Side-chain edits in a minibinder against a predicted lactoylglutathione lyase

The target is a predicted lactoylglutathione lyase from Mycobacteriales.

Target sequence: MARLQHDMIFINLPVSDLAASKRFYAGLGFKENTVFSDEHTASFEVSDAIVVMLLETARFSDFTKRPIVEKNGSREVLNCLSVCSTEDADEFVRRAQEFGGTITRELAAEGPMYGGAFDDPDGHGWELMYFDPEALAQMMPEG

Starting binder sequence: GGNISPEERKEIFAKIEKMEEYVPEQVEKIIEENAGSSPEVIEKKIRRMKADFAYVLMILLAALQ

A model of the two together, with the target as the first chain:
């Protein structure tokens, strides 16, 4: 079947302390759209096509009757962002730690990939990935 | 929810009005900032901004119900 066209993703995250979450995501360098934000929700542009929506748990519950996962409970989703360099990966993780995140997998190189992971203040998981195509080419076996 | 106060309801309508005024301003800004880009790139950026607005509007309307 033909692939349908999807232009954007909105990642909705329930948060227990909106002010703390705003500081975290602004600290990562995502751009808050203050016109689309209020005291119960916040809109952060990650890139032109990727938006993170922070909703206080009461507001998030407007869209689901299922229990909201508690911090340190079960994990359902890991969101992975590509980065343009190892330096960007290092800086992004440094920001995550500074603004209230918790490292869950230390930055490391594994073949052509450099990456790591952290949780936001509510335990929502993020991963980073830099893929070095030159390193991959050097690892490819020759016949 | 339908259980918001009359004051909260008024605040949500004011927020919606402010956002509606914002959209035309952002369209002009996107066009100006991307004057060297193809019409297709500009159209896509406008569509994405309007989708962001539409999504936030949906959240606010859900709060009114």
């Amino acid at each position: 079947m033909a692939r349908l066209q999807h232009d954007m993703i909105f990642i909705n995250l329930p948060v227990s302390d909106l002010a703390a979450s705003k500081r975290f995501y602004a600290g990562l360098g995502f751009k808050e759209n203050t016109v689309f934000s209020d005291e119960h929700t916040a809109s952060f542009e990650v890139s032109d096509a990727i938006v993170v929506m922070l909703l206080e748990t009461a507001r998030f519950s407007d869209f689901t009757k299922r229990p909201i996962v508690e911090k340190n409970g079960s994990r359902e989703v890991l969101n992975c962002l590509s980065v343009c360099s190892t330096e960007d990966a290092d800086e992004f993780v440094r920001r995550a730690q500074e603004f209230g995140g918790t490292i869950t997998r230390e930055l490391a190189a594994e073949g052509p990939m450099y990456g790591g992971a952290f949780d936001d203040p509510d335990g929502h998981g993020w991963e980073l990935m830099y893929f070095d195509p030159e390193a991959l080419a050097q690892m490819m076996p020759e016949g | 929810g339908g259980n918001i106060s009359p004051e909260e309801r008024k605040e949500i309508f004011a927020k919606i009005e402010k956002m509606e005024e914002y959209v035309p301003e952002q369209v002009e800004k996107i066009i100006e900032e991307n004057a060297g880009s193809s019409p297709e790139v500009i159209e896509k950026k406008i569509r994405r901004m309007k989708a962001d607005f539409a999504y936030v509007l949906m959240i606010l309307l859900a709060a009114l119900q």

Every structure and every effect described here comes from computational prediction, with nothing measured in the laboratory.

1. With the starting design as the baseline, p.Lys15His + p.Ile59Glu lowers predicted affinity. In the baseline, Lys15 on the binder's first helix hydrogen-bonds to the backbone of target Val35 and Ser37, while Ile59 on the second helix rests against target Phe63. Histidine has less reach than lysine, and glutamate brings charge to a nonpolar contact. Either could be costly, but the candidate cannot be placed reliably on the target, so the cause stays open. Neither edit is kept.

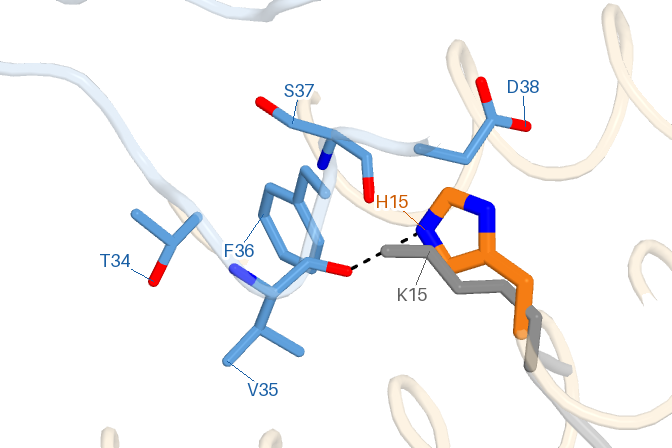
The p.Lys15His site, with the old side chain in gray, the new one in orange and target residues Thr34 to Asp38 in blue. Only one of the repeated predictions is pictured each time, with dashes for its possible hydrogen bonds; the text counts only contacts that most of the models share.

2. Predicted binding is weaker with p.Tyr55Lys, and the baseline stands. Binder Tyr55, on the second helix, lies against the target's strand residues Phe10, Asn12 and Met53 and forms a hydrogen bond with Asn12. The model gives no dependable arrangement for the lysine candidate. A flexible, charged chain is probably a poor substitute for a broad ring on this largely nonpolar surface.

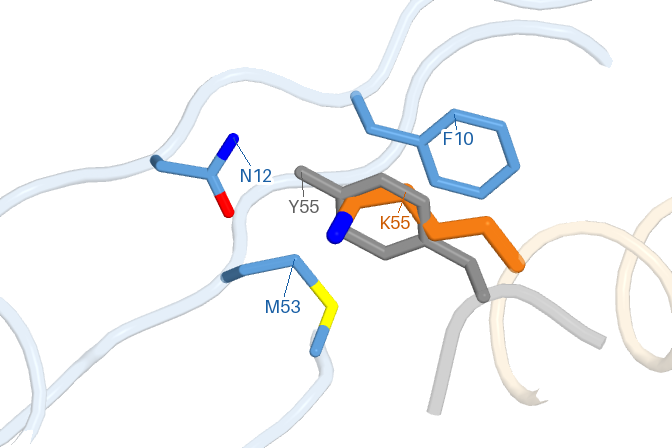
The p.Tyr55Lys edit beside target Phe10, Asn12 and Met53.

3. For p.Arg47Ala + p.Ile59Leu, predicted affinity falls, and both second-helix edits are dropped. Alanine cannot make the salt bridge that binder Arg47 forms with target Asp7, and leucine changes the branching of the side chain that meets target Phe63. The new complex is too uncertain to show whether lost charge or altered shape matters more.

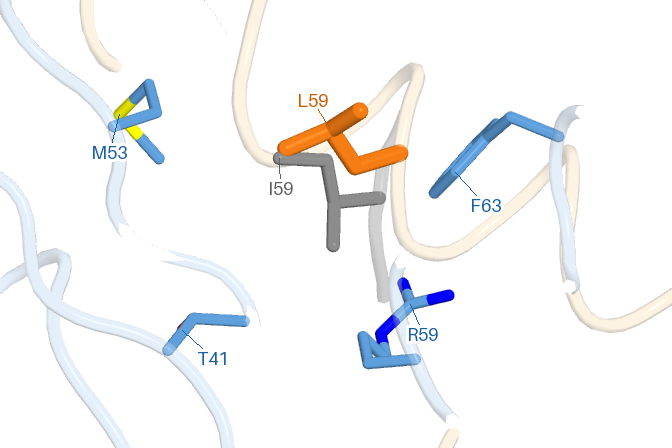
The p.Ile59Leu edit among target Thr41, Met53, Arg59 and Phe63.

4. The single edit p.Lys15Thr weakens predicted binding and is discarded. The baseline lysine extends past target Phe36 to the backbone of the surrounding loop. Threonine can also donate a hydrogen bond, but it is probably too short to span this gap. That reading rests on the old contacts, since no reliable placement emerges for the candidate.

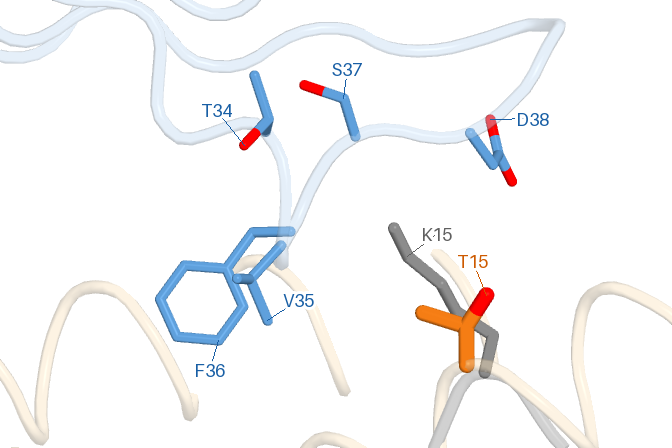
The p.Lys15Thr edit and the target loop from Thr34 to Asp38.

5. Predicted affinity falls with p.Tyr55Val, so tyrosine stays. Valine is nonpolar, but it has neither a ring to cover target Phe10 and Met53 nor a hydroxyl to offer target Asn12. Its own contacts cannot be assigned with confidence. Taken with the lysine result, this suggests that the site rewards tyrosine's size and shape, and perhaps its hydrogen bond.

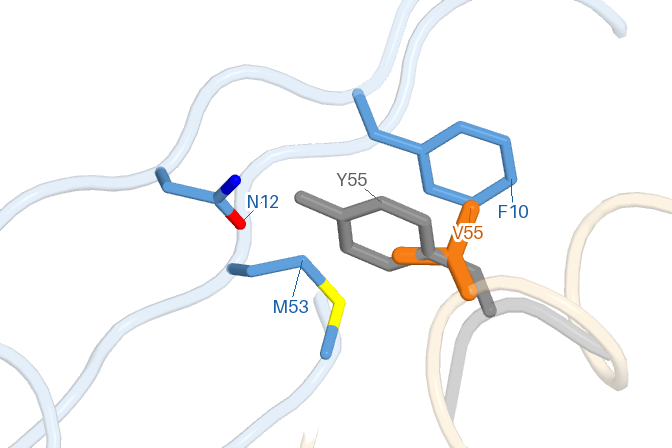
Target Phe10, Asn12 and Met53 around the p.Tyr55Val edit.

6. The candidate p.Lys15Met + p.Ala51Gly has weaker predicted binding and is set aside. Methionine approaches lysine in length but lacks the amino group that bonds to the target backbone. Binder Ala51 only grazes target Met8 and Phe10, although glycine there could loosen the second helix. With the binder's position on the target uncertain, the two effects cannot be separated.

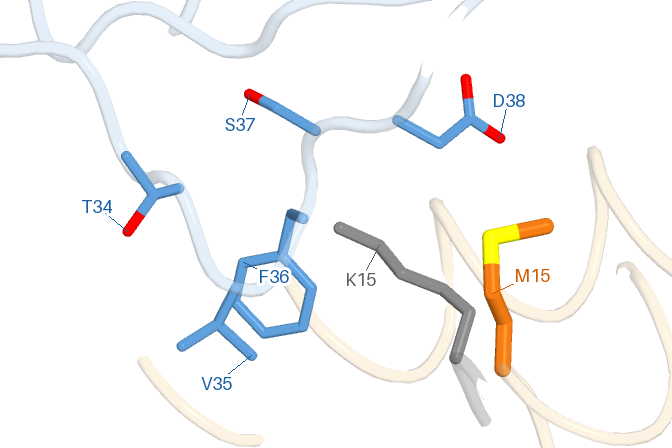
The p.Lys15Met edit near target Val35, Phe36 and Ser37.

7. With p.Asp52Ile, predicted affinity rises sharply. Binder Asp52, on the second helix, holds a negative charge against the rings of target Phe10 and Phe36. Isoleucine keeps these neighbours and also reaches target Met8, Glu45 and Val51. The gain plausibly comes from filling the pocket more fully and from removing a carboxylate, which is costly to bury among nonpolar groups and close to another acid. This candidate becomes the baseline.

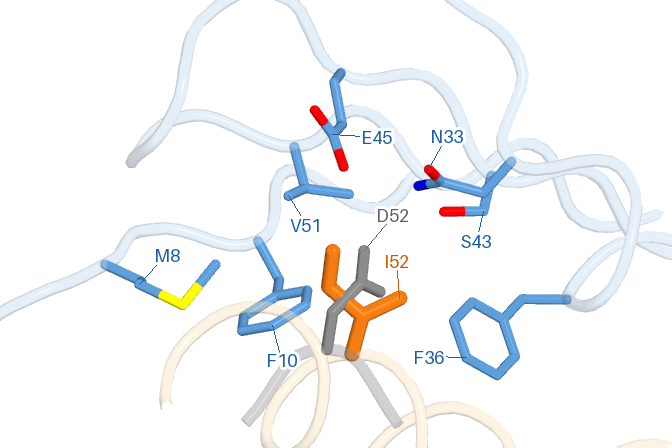
The p.Asp52Ile edit surrounded by target Met8, Phe10, Phe36, Glu45 and Val51.

8. Predicted binding is essentially unchanged by p.Ile4Val + p.Ile52Met. Binder position 4 lies in a loop and makes no lasting contact with the target as either residue. Binder Met52 retains target Met8, Phe10, Phe36 and Val51 but no longer meets Glu45, and a salt bridge appears between binder Glu8 and target Arg59. The pocket seems to accept another uncharged side chain of similar size. The baseline is retained.

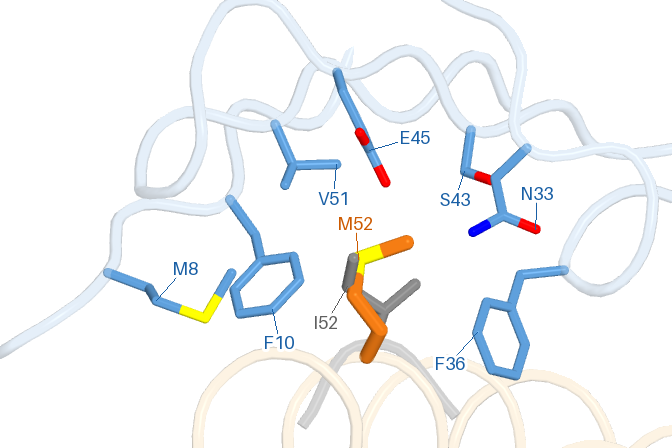
The p.Ile52Met edit with target Met8, Phe10, Phe36, Glu45 and Val51.

9. The edit p.Arg48Lys reduces predicted affinity and is not carried forward. Binder Arg48, on the second helix, lies along target Asp7, Met8 and Asp48 and forms a salt bridge with Asp7. Lysine pairs with target Asp48 instead and bonds to its backbone, while binder Lys45 loses its own bridge to that residue. A new pairing of binder Glu8 with target Arg59 does not compensate. Positive charge alone appears insufficient, perhaps because arginine's longer, broader end is needed to engage target Asp7.

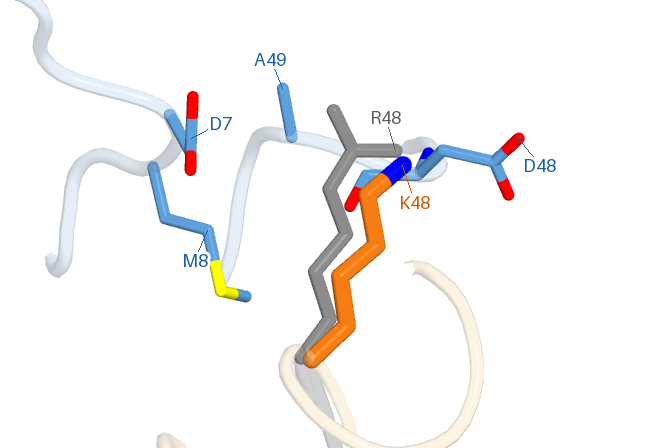
The p.Arg48Lys edit beside target Asp7, Met8, Asp48 and Ala49.

10. Under p.Glu8Asp + p.Arg48Ala, predicted binding is weaker, and the baseline holds. Binder Ala48 still touches target Met8 but gives up the contact with target Asp48 and the salt bridge to Asp7. On the first helix, shortening binder Glu8 removes only a marginal contact with target His40. The arginine is the likelier source of the loss, in line with candidate 9, although this pair does not isolate it.

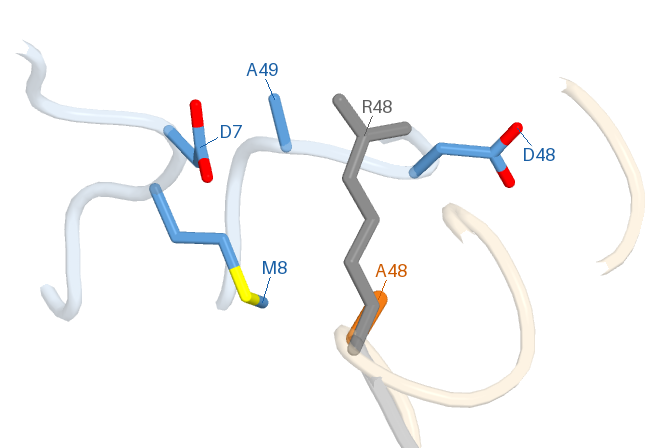
Target Asp7, Met8, Asp48 and Ala49 around the p.Arg48Ala edit.

11. Predicted affinity falls steeply with p.Lys15Met + p.Met19Tyr, and neither edit is adopted. Binder Met15 loses the hydrogen bonds to the backbone of target Val35 and Ser37 and merely brushes Phe36. Binder Tyr19, a helical turn away, meets target Phe36 as methionine did. Binder Lys18 now engages target Val35 and Phe36, while binder Ile52 and Met58 part from target Phe36 and Phe63, respectively. The missing amino group, the bulkier ring or both may shift how the binder sits.

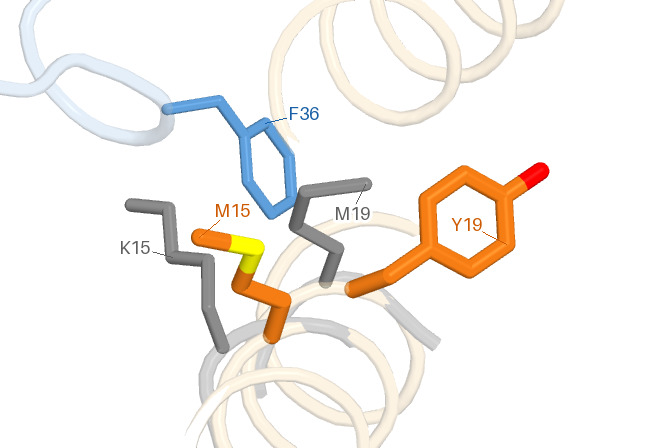
The p.Lys15Met + p.Met19Tyr edits near target Phe36, with the old binder superimposed on the new pose.

12. The pair p.Glu11Lys + p.Met49Leu strengthens predicted binding. On the first helix, binder Glu11 sits near the like charge of target Glu39, and lysine replaces that repulsion with a salt bridge. On the second, Leu49 settles against target Phe36, which methionine only skimmed, and binder Val23 also comes into contact with that ring. Both changes are chemically favorable, so neither can take sole credit. Both enter the baseline.

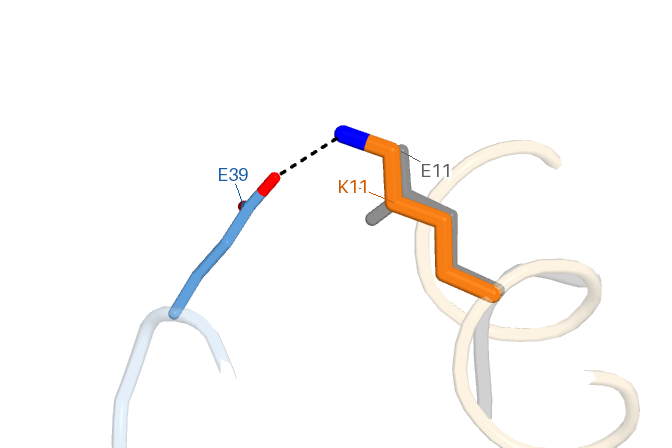
The p.Glu11Lys edit opposite target Glu39.

13. For p.Ile52Met + p.Ala63Tyr, predicted affinity declines, leaving the baseline in place. Near the end of the second helix, Tyr63 adds target His40 to the existing contact with Arg59, while binder Met52 loses touch with target Met8. The salt bridge to target Asp7 passes from binder Arg48 to Arg47, and the backbone of binder Ile59 bonds to target Arg59. Binder Val23 and Tyr55 leave target Phe36 and Met53, respectively. Since methionine is tolerated in candidate 8, the tyrosine may be responsible, but the baseline also differs.

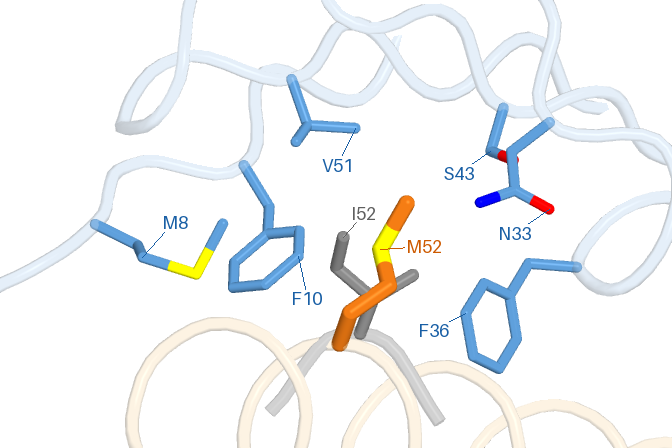
The p.Ile52Met edit among target Met8, Phe10, Phe36 and Val51.

14. Predicted binding is stronger with p.Lys18Glu + p.Ile52Gln, which becomes the baseline. On the first helix, Glu18 rests against target Val35, where lysine had no persistent contact, and binder Tyr22 gains a hydrogen bond to target Asn33. Binder Gln52 keeps isoleucine's contacts with target Met8, Phe10, Phe36 and Val51, though binder Val56 leaves target Met53. The gain cannot be assigned to either edit. Still, the pocket accepts a neutral polar group, which suggests that aspartate's drawback is its charge or short reach more than its polarity.

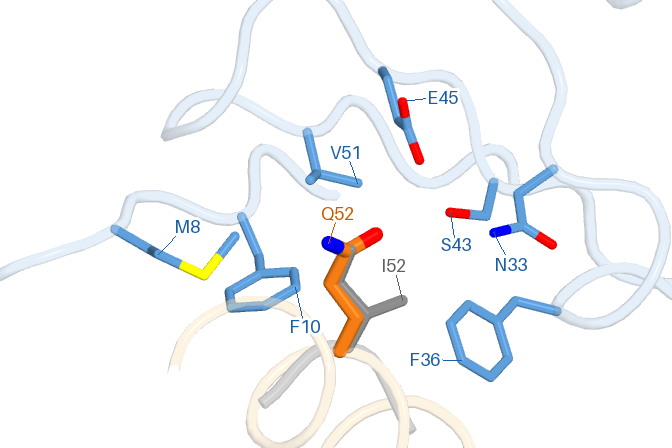
The p.Ile52Gln edit with target Met8, Phe10, Asn33, Phe36 and Val51.

15. A large fall in predicted affinity follows p.Lys15Ile, so lysine is kept. In this baseline, binder Lys15 hydrogen-bonds to the backbone of target Thr34, Val35 and Ser37 and lies against Asp38. Isoleucine preserves only the Asp38 contact. Binder Glu18 and Tyr22 also lose their respective links to target Val35 and Asn33, and binder Arg48 trades close packing on target Asp7 for a bond to its backbone. The lysine appears to hold the first helix against the target loop, supporting its neighbours' contacts.

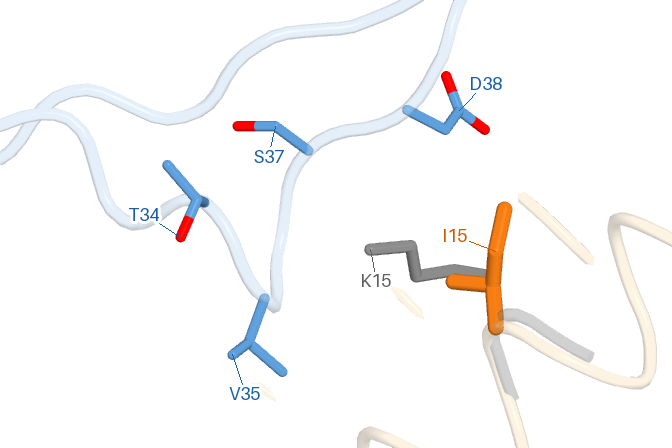
The p.Lys15Ile edit beside target Thr34, Val35, Ser37 and Asp38.

16. With p.Glu18Trp + p.Val23Met, predicted binding is much weaker, and both first-helix edits are discarded. Binder Trp18 still meets target Val35, while Met23 loses valine's faint contact with target Phe36. Nearby, binder Lys15 separates from target Asp38, binder Met19 leaves target Val35, and the bond from binder Tyr22 to target Asn33 disappears. The larger side chains may disturb the fit of the helix along the loop, though their individual shares are unknown.

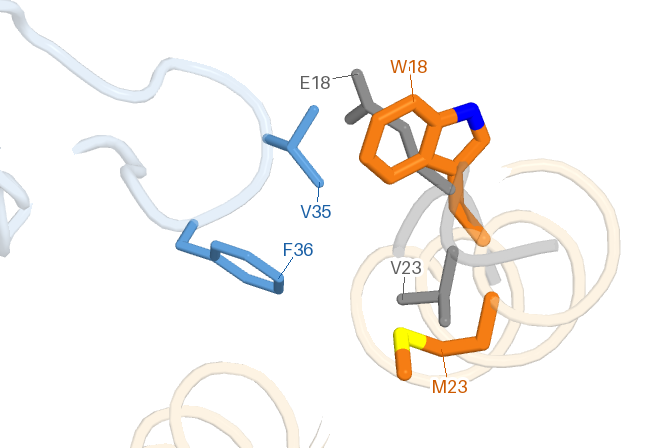
The p.Glu18Trp + p.Val23Met edits with target Val35 and Phe36.

17. Predicted affinity stays about level with p.Gln52Arg + p.Ala62Lys, and the baseline is unchanged. Binder Arg52 keeps glutamine's contacts, reaches target Glu45 and bonds to the backbone of target Asp48. Late in the second helix, Lys62 touches target Asp62 as well as Phe63. Binder Ile59 gains target Arg59, while binder Lys15 loses target Asp38. The added contacts bring no clear benefit, but the pocket seems to tolerate a long, positive side chain, perhaps because acidic groups border it.

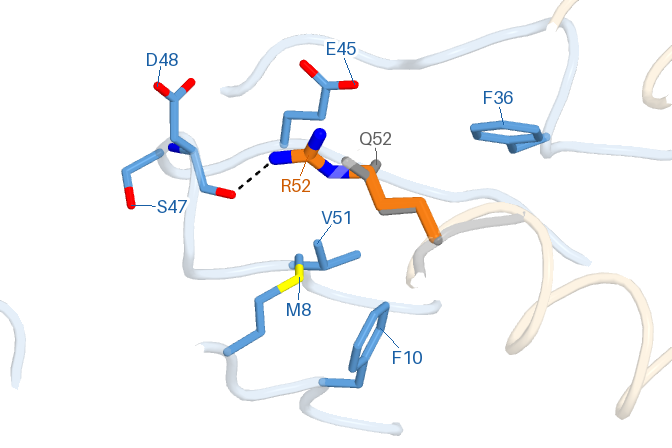
The p.Gln52Arg edit among target Met8, Phe10, Phe36, Glu45, Asp48 and Val51.

18. The combination p.Gly1Ser + p.Ala62Lys makes little difference to predicted binding and is not adopted. At the binder's amino terminus, the backbone hydrogen bond from Gly1 to target Asp62 gives way to a glancing contact. Binder Lys62 again meets target Asp62 and Phe63, and binder Ile59 again reaches target Arg59. Either these peripheral changes matter little or their effects cancel.

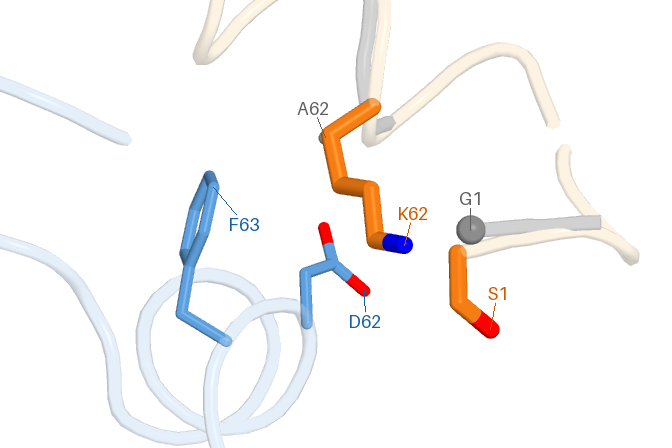
The p.Gly1Ser + p.Ala62Lys edits near target Asp62 and Phe63.

19. Predicted affinity drops markedly with p.Lys15Glu, and the baseline stands. Glutamate makes only slight contact with target Val35, Phe36 and Ser37, and the lysine's backbone hydrogen bonds are gone, as is the bond from binder Tyr22 to target Asn33. A carboxylate cannot donate hydrogen bonds to backbone carbonyls, and nearby target Asp38 may repel it. Like the other replacements at this position, it lacks a long side chain ending in a positively charged donor.

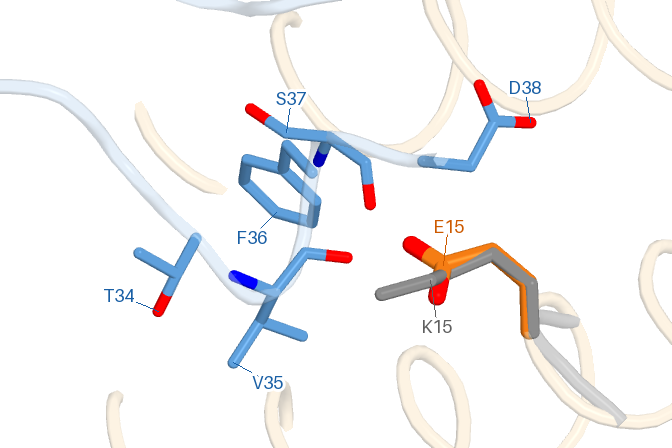
The p.Lys15Glu edit alongside target residues Thr34 to Asp38.

The best design overall is candidate 14, which differs from the start by p.Glu11Lys + p.Lys18Glu + p.Met49Leu + p.Asp52Gln. Its predicted binding is far stronger than that of the starting design, and its interface is modelled with confidence.

Final binder sequence: GGNISPEERKKIFAKIEEMEEYVPEQVEKIIEENAGSSPEVIEKKIRRLKAQFAYVLMILLAALQ

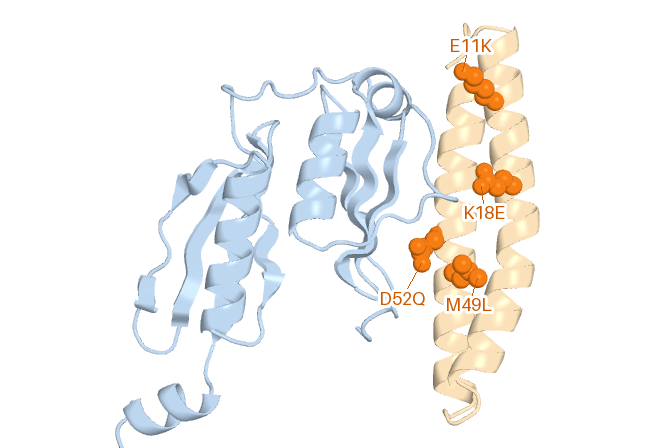
The whole final complex, with the target in pale blue, the binder in pale orange and the side chains that differ from the start as orange spheres.

The predictions favor a binder that grips the target loop from Asn33 to Glu39. The clearest requirement is lysine at binder position 15, which bonds to the loop's backbone. Every candidate that replaces it, whether with a shorter polar, a nonpolar or an acidic residue, has weaker predicted binding. Target Phe36 is enclosed by binder Met19, Tyr22, Leu49, Gln52, Phe53 and Val56, a mostly nonpolar and aromatic group. Binder Lys11 opposite target Glu39 and binder Glu18 beside target Val35 also belong to the favored design, although they, like Leu49, are supported only by paired edits.

On the binder's second helix, the predictions favor a side chain at position 52 that reaches target Met8, Phe10, Phe36 and Val51 without a negative charge. Isoleucine gives a large gain over aspartate, and glutamine, methionine and arginine can be accommodated in combination with other edits. Binder Tyr55 is preferred to lysine or valine over the target's strands, and binder Arg48 is preferred even to lysine beside target Asp7. Binder Lys45 and Arg47 add salt bridges to the same acidic region, while Met58, Ile59 and Ala62 cover target Phe63.

The predictions argue against aspartate at binder position 52 and against giving up Lys15, Arg48 or Tyr55. More tentatively, they discourage an acid facing target Glu39 and large aromatic residues at binder positions 18, 19 and 63, each of which keeps its local contact in a candidate that loses established contacts elsewhere.